Side-chain requirements for a minibinder against a HicB-like antitoxin domain

The target is a bacterial protein containing a HicB-like antitoxin domain, of the kind found in toxin-antitoxin systems.

Target sequence: MKFKAVIRKGEDFGYVAEVPSLPGCVSQGDSIRKAIANIKEAIGLYIEDMKPEEIKKAADSKTELYEIAV

The site combines a helix with neighbouring strands and loops. The starting design is a 93-residue minibinder.

Starting sequence: MVRVLSVDVERDEDSGAIILTLRIRGRDVRTGEDFDAEFTARYSPARGRWAIIKVNLVRDGEIVKPLDLARISRRDYEEVRRIIRDTIERALQ

Modelled complex:
């Protein structure tokens, strides 16, 4: 079971990760690897109180990234 | 510098899980402006650990959207984590 995550460089330093299909699920890490590890742990605890159908819906997210020229 | 606005601790008697809701006032690292945020942390007895699972921006006492964690300094984020850790540890004793 996999979740889509967005990882960005932080304003101060480090990296910020978020999971769009889990509202408010965000993490920070000093490196991309640490941010991934932290968001993975956050996801695991976030979903512990969710019903199986809710978890599946969040993991089966149809979120896409597009480049939009302006 | 982080200012604590409120702390709420709920314990699930069946599982032993702890849900900690912490509201703080922080200062945006880029703009210097104050913002309020709500951190939700969960302690999982099954895993033997805790994590911050939600962070949301608060305006007028209400959650409005996920907080962009890039707005909080490393120093302030570590202070929030320390507050959460200490609160969970006291609740487990």
């Amino acid at each position: 079971m996999k979740f889509k995550a967005v990882i960005r460089k932080g304003e101060d330093f480090g990296y910020v990760a978020e999971v769009p299909s889990l509202p408010g699920c965000v993490s920070q890490g000093d490196s991309i690897r640490k941010a991934i590890a932290n968001i993975k742990e956050a996801i695991g605890l976030y979903i512990e109180d969710m019903k199986p159908e809710e978890i599946k819906k969040a993991a089966d997210s149809k979120t896409e990234l597009y480049e939009i020229a302006v | 510098m982080v200012r604590v606005l409120s702390v709420d601790v709920e314990r699930d008697e069946d599982s032993g899980a702890i849900i900690l809701t912490l509201r703080i006032r922080g200062r945006d690292v880029r703009t210097g402006e104050d913002f309020d945020a709500e951190f939700t942390a969960r302690y999982s007895p099954a895993r033997g650990r805790w994590a911050i699972i939600k962070v949301n921006l608060v305006r007028d006492g209400e959650i409005v959207k996920p907080l962009d964690l890039a707005r909080i300094s490393r120093r302030d984020y570590e202070e929030v984590r320390r507050i959460i850790r200490d609160t969970i540890e006291r609740a487990l004793q």

All structures here are computed, and every effect on binding is a prediction drawn from them rather than a measurement.

On the target's helix, acidic Glu41, Glu48 and Asp49 surround Leu45 and Tyr46, and the binder meets them with Arg42, Arg47, Arg49 and Ile53. The binder's Val55 forms a backbone hydrogen bond with target Gly24, while its segment from Asp68 to Tyr77 covers the adjoining strands and loops. Each round alters the working design, the best so far, and is compared with it. Substitutions are always in the binder.

1. Tyrosine in place of Val55, with glutamine in place of Arg74, is expected to hurt greatly. The complex cannot be modelled with confidence, so the new contacts are unknown. Val55 rests on target Val26, where a ring may not fit, and neutral glutamine cannot reproduce the salt bridge from Arg74 to target Asp30. The starting design stays.

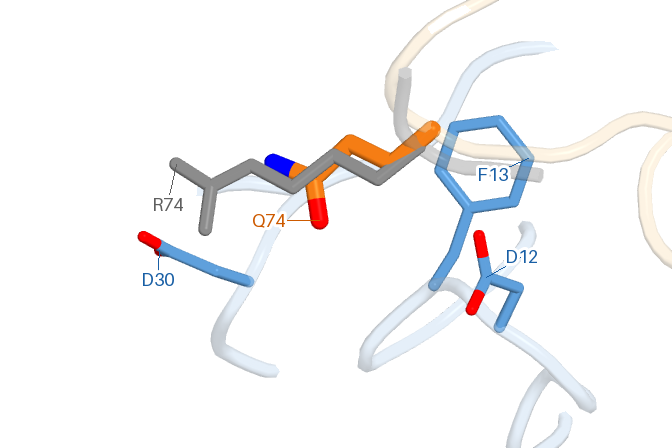
Glutamine in place of Arg74 near target Asp12, Phe13 and Asp30, with the old side chain gray, the new one orange and target residues blue. These views use one predicted model apiece and draw its polar contacts as dashes; the text follows the consensus of the predictions, so the two can differ.

2. Leucine in place of Ile19 and asparagine in place of Trp50 are expected to hurt, and are dropped. Both strand positions have only marginal contact, though binder Arg42 now loses its packing on target Leu45. Removing a large aromatic side chain may weaken the sheet that supports the interface.

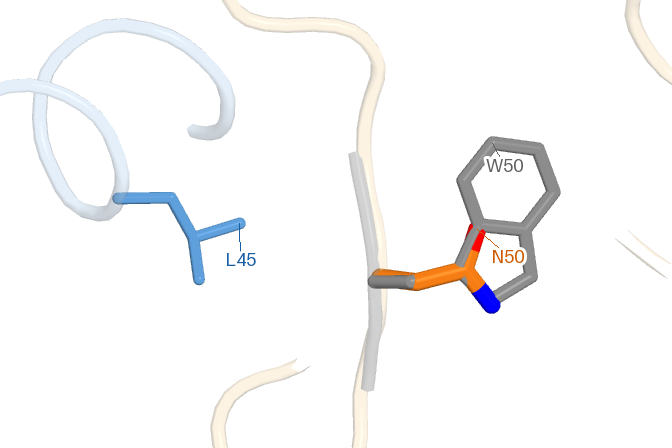
Asparagine in place of Trp50, beside target Leu45.

3. With alanine in place of Arg42 and arginine in place of Asn56, binding is expected to suffer badly. Alanine gives up the salt bridges to target Glu48 and Asp49 and scarcely reaches target Leu45. Arg56, like the asparagine, only grazes target Gly24. The lost charge pairing is the likelier cause, and neither substitution is kept.

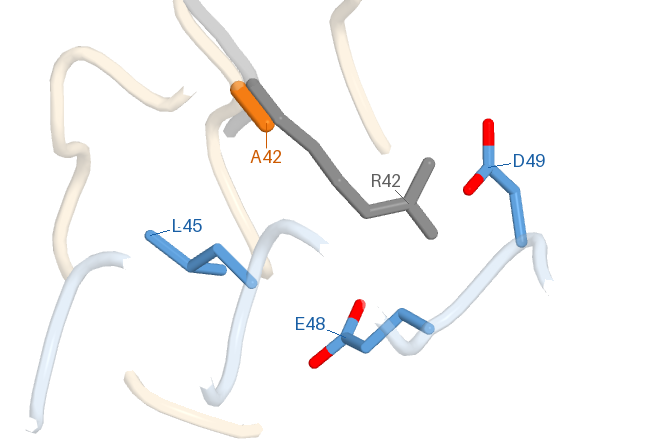
Alanine in place of Arg42, facing target Leu45, Glu48 and Asp49.

4. Valine in place of Ala51 and methionine in place of Ile72 are expected to hurt severely, and are discarded. Valine extends the packing from target Glu41 to Ala42 and Leu45, but binder Ser44 loses its hydrogen bond to target Glu48. Met72, in a loop, gives up a faint contact with target Gln28. The branched valine may wedge the sheet away from the helix.

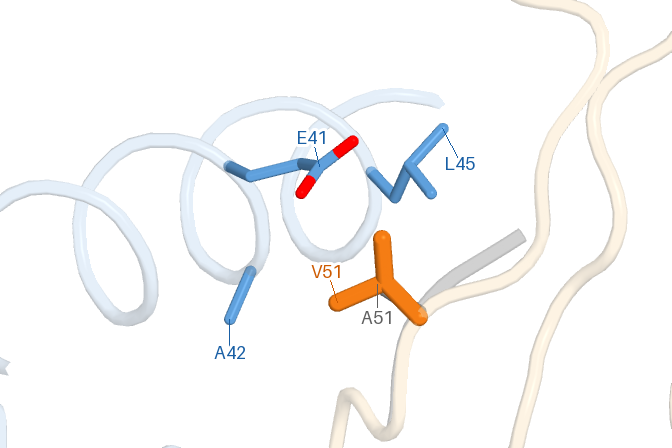
Valine in place of Ala51, against target Glu41, Ala42 and Leu45.

5. Arginine in place of Asp12, together with phenylalanine in place of Asn56, is expected to help. Where asparagine only brushed target Gly24, the phenyl ring lies against Pro23 and Gly24, a loop surface suited to a flat nonpolar group. Arg12 has no lasting contact here, although the charge reversal may suit an acidic target. Both enter the working design.

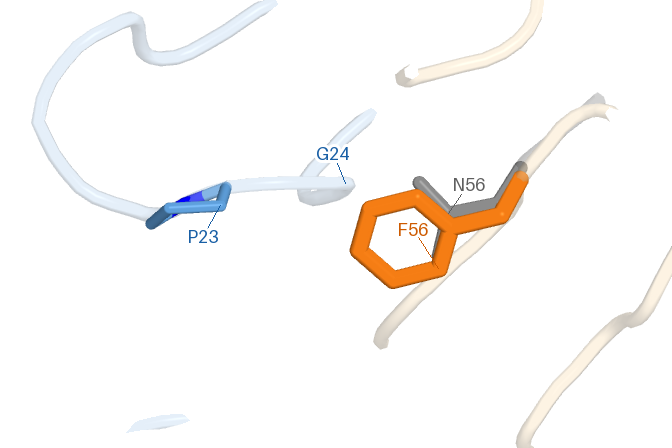
Phenylalanine in place of Asn56, beside target Pro23 and Gly24.

6. Methionine in place of Ile53 and asparagine in place of Val55 are expected to hurt heavily. Met53 still covers target Leu45 and Tyr46. Asn55 keeps the backbone pairing with target Gly24 and adds a hydrogen bond to it, but leaves target Val26. Polar bonding seems a poor trade for this packing, and strands generally favor the branched originals, which stay.

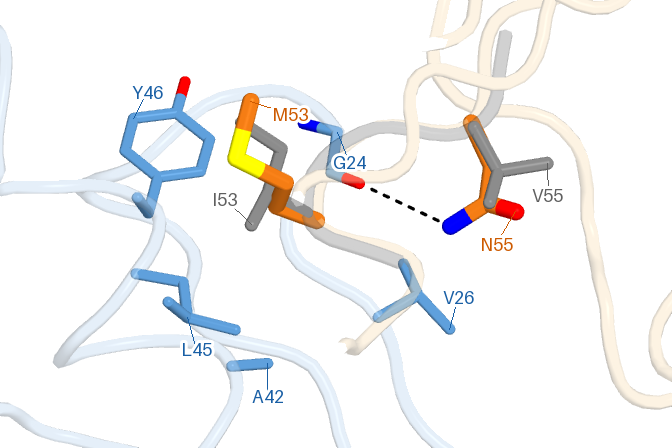
Methionine in place of Ile53 and asparagine in place of Val55, near target Gly24, Val26, Leu45 and Tyr46.

7. Histidine in place of both Phe56 and Arg74 is expected to hurt. The smaller, more polar ring at 56 has little contact with target Pro23 and Gly24. His74, on the binder's helix, packs on target Phe13 and hydrogen-bonds to Gln28, but lacks the salt bridge to Asp30. Either loss could be responsible, and the working design stands.

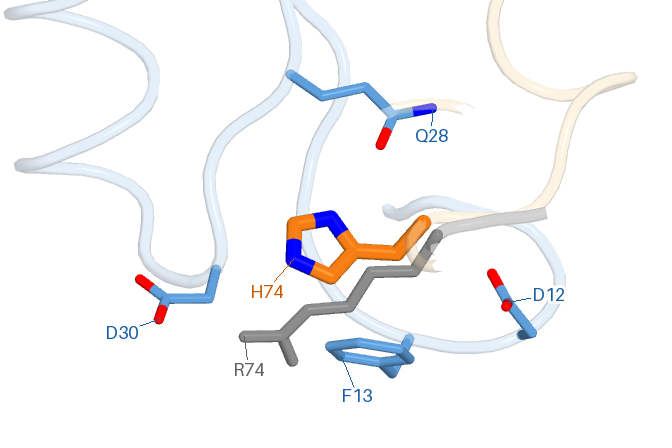
Histidine in place of Arg74, among target Asp12, Phe13, Gln28 and Asp30.

8. Leucine in place of Val7 and aspartate in place of Glu78 are expected to help, and both are carried forward. Neither position holds a contact with the target, before or after. Elsewhere, binder Arg12 forms a salt bridge with target Asp49, and binder Arg30 with target Glu11. The benefit is presumably indirect, since these salt bridges also appear in the less favorable variant of round 7.

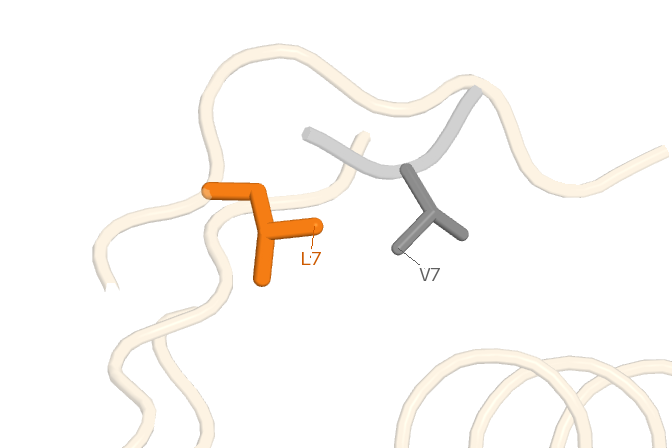
Leucine in place of Val7, with the old binder laid onto the new pose and no target residue close enough to draw.

9. Tyrosine in place of both Arg42 and Asp68 is expected to hurt greatly. Tyr42 packs along the target's helix and hydrogen-bonds to its Glu48, but forms no salt bridge. Tyr68, in a loop, trades a salt bridge with target Arg8 for packing on target Glu18. Added surface apparently cannot replace complementary charge, and the pair is dropped.

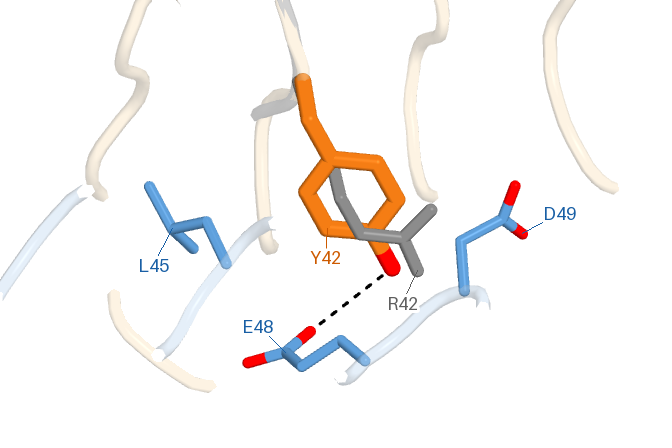
Tyrosine in place of Arg42, against target Leu45, Glu48 and Asp49.

10. Methionine in place of Ile52, with glutamine in place of Leu69, is expected to hurt. Strand position 52 is peripheral in both forms. Leu69 spans target Val16, Val26 and Ser27, whereas glutamine reaches only Val26, from which binder Val55 also slips. A polar amide probably suits this largely nonpolar patch poorly. The working design is unchanged.

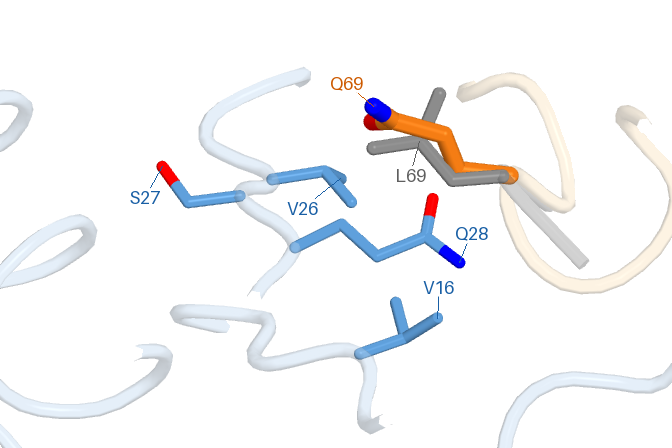
Glutamine in place of Leu69, near target Val16, Val26, Ser27 and Gln28.

11. Valine in place of Arg42 and lysine in place of Arg74 are expected to do considerable harm, and are set aside. Valine retains target Leu45 but not the salt bridges to Glu48 and Asp49. Lysine keeps the packing on target Phe13 and the backbone bond to target Asp12, yet misses Asp30. Positive charge alone may be insufficient without arginine's reach.

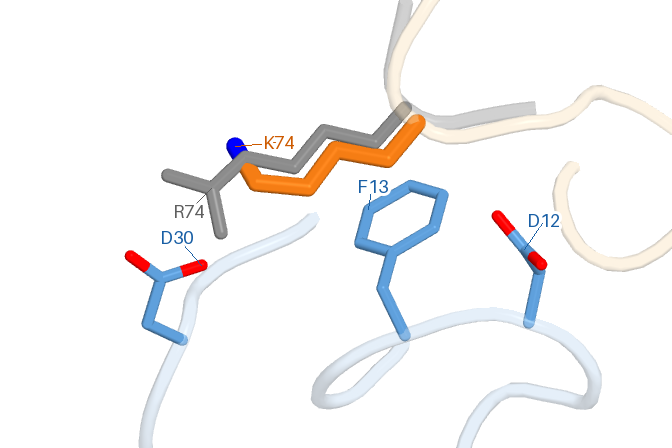
Lysine in place of Arg74, near target Asp12, Phe13 and Asp30.

12. Isoleucine in place of Ala51 and glutamate in place of Asp68 are expected to hurt sharply, and neither is adopted. No reliable binding arrangement emerges. Ala51 lies close against the target's helix, so crowding is plausible, as in round 4. The longer glutamate might also disturb the pairing with target Arg8.

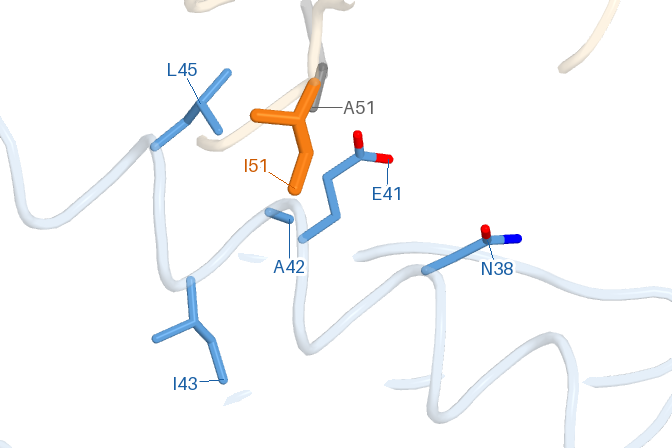
Isoleucine in place of Ala51, laid onto the earlier design's pose near target Glu41, Ala42 and Leu45.

13. Alanine in place of Gly26 and valine in place of Thr40 are expected to make little difference. Neither strand position engages the target in either form, and the only loss is the packing of binder Arg42 on target Glu48. The working design keeps its original residues.

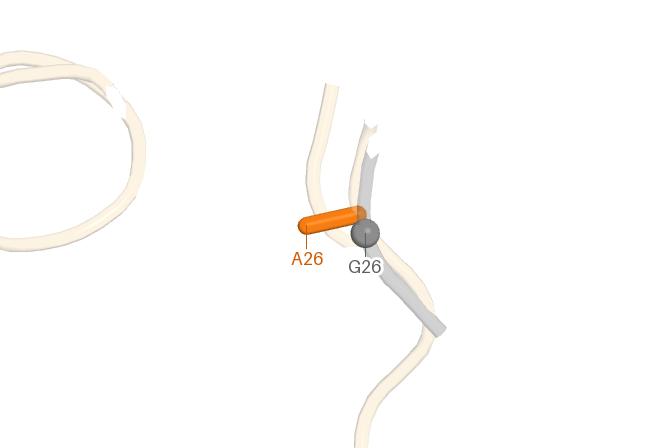
Alanine in place of Gly26, with no target residue near enough to draw.

14. Tyrosine in place of both Phe56 and Arg74 is expected to hurt. Tyr56 stays on target Gly24 but exchanges packing on Pro23 for a hydrogen bond to its backbone. Tyr74 shifts onto target Gln28, Gly29 and Asp30, giving up Phe13 and the salt bridge. The new contacts appear not to repay those lost, and neither is kept.

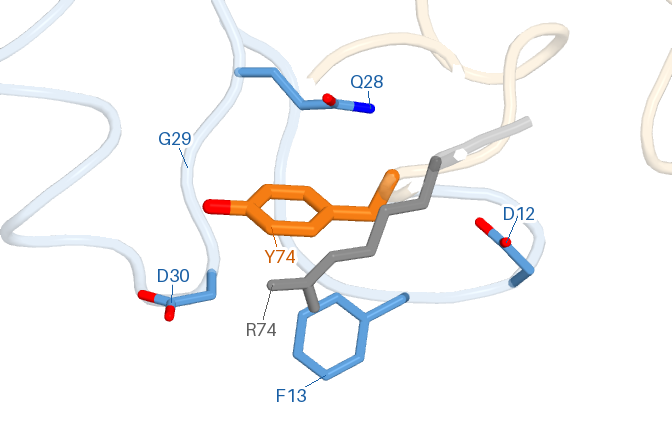
Tyrosine in place of Arg74, with target Phe13, Gln28, Gly29 and Asp30.

15. Valine in place of Leu20 and phenylalanine in place of Leu67 are expected to help, and join the working design. Neither new residue makes steady contact with the target. However, binder Val29 gains packing on target Glu11, Arg49 on target Glu41 and Ile53 on target Ala42, while some packing by binder Ser44 and Ala70 is lost. Altered internal packing may seat the binder better.

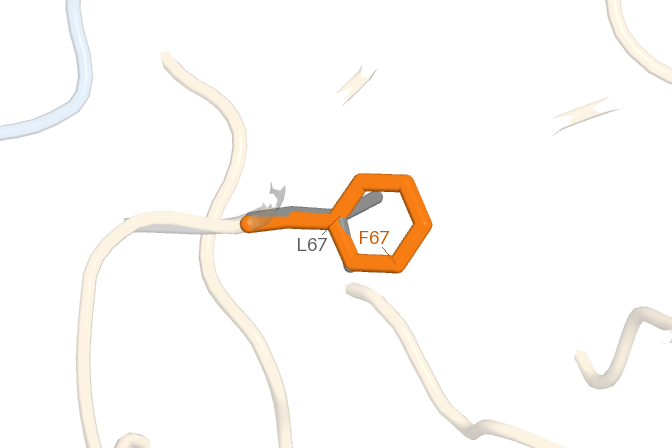
Phenylalanine in place of Leu67, with no target residue close enough to show.

16. With leucine in place of Phe56 and tyrosine in place of Arg74, binding is expected to weaken. Leucine loses target Pro23 and only skims Gly24, suggesting that hydrophobicity without a flat ring is inadequate. Tyr74 retains target Asp12 and Phe13 this time, but again lacks the salt bridge to Asp30. Both are discarded.

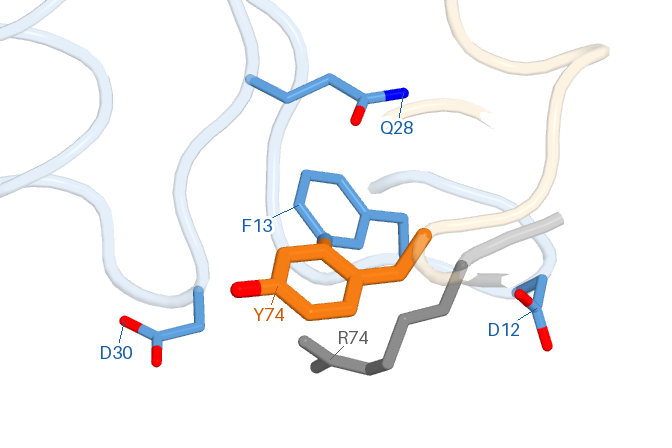
Tyrosine in place of Arg74, near target Asp12, Phe13, Gln28 and Asp30.

17. Isoleucine in place of Val29 and lysine in place of Phe56 are expected to hurt substantially, and are not retained. Ile29, in a loop, packs on target Glu11 and Asp12 as valine does. Lysine keeps target Gly24 but loses Pro23, and binder Ala70 loses its backbone bond to target Glu11. Replacing the ring with a flexible, charged chain is the more likely cause.

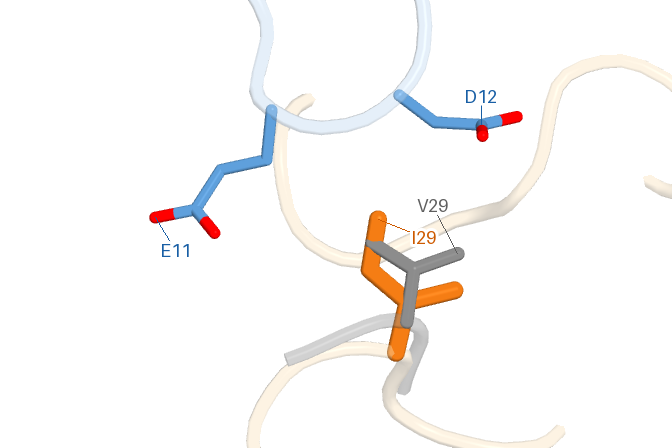
Isoleucine in place of Val29, beside target Glu11 and Asp12.

18. Tyrosine in place of Arg12, with histidine in place of Arg74, is expected to hurt. Tyr12 loses the salt bridge to target Asp49 and finds no replacement. His74 keeps target Phe13 but releases Asp12 and Asp30. Removing positive charge opposite acidic residues probably explains the result, and both arginines stay.

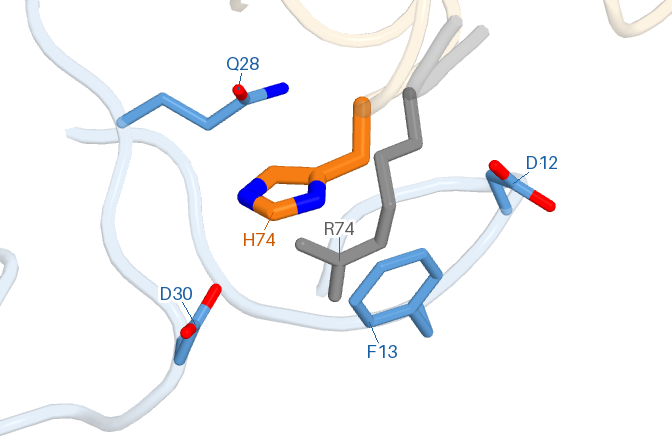
Histidine in place of Arg74, with target Asp12, Phe13, Gln28 and Asp30.

The best design overall is that of round 15, which is predicted to bind far better than the start and has a confidently modelled interface. It carries Leu7, Arg12, Val20, Phe56, Phe67 and Asp78.

Final sequence: MVRVLSLDVERREDSGAIIVTLRIRGRDVRTGEDFDAEFTARYSPARGRWAIIKVFLVRDGEIVKPFDLARISRRDYDEVRRIIRDTIERALQ

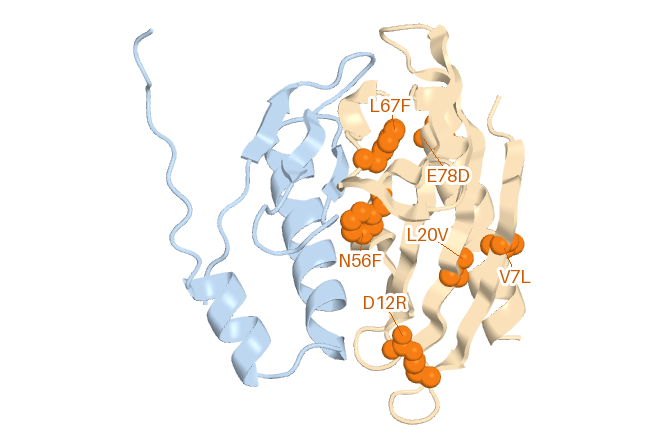
The whole final complex, with the target pale blue, the binder pale orange and side chains that differ from the start as orange spheres.

Because substitutions come in pairs, individual preferences remain inferences. The predictions favor complementary charge: binder arginines at 42 and 12 for target Glu48 and Asp49, Arg74 for target Asp30, and Asp68 for target Arg8. Binder Arg47 and Arg49, never varied, pair with target Glu48 and Glu41.

Between these charges, the predictions favor closely fitted nonpolar residues: Ile53 on target Leu45 and Tyr46, Val55 on target Val26 with its backbone bonded to Gly24, Phe56 on target Pro23 and Gly24, and Leu69 on target Val16 and Val26. Position 51 appears to need the small side chain of alanine, and positions outside the interface may help indirectly. The models argue against replacing the arginines at 42 and 74, adding bulk at 51 or 55, and placing polar side chains at 55, 56 or 69.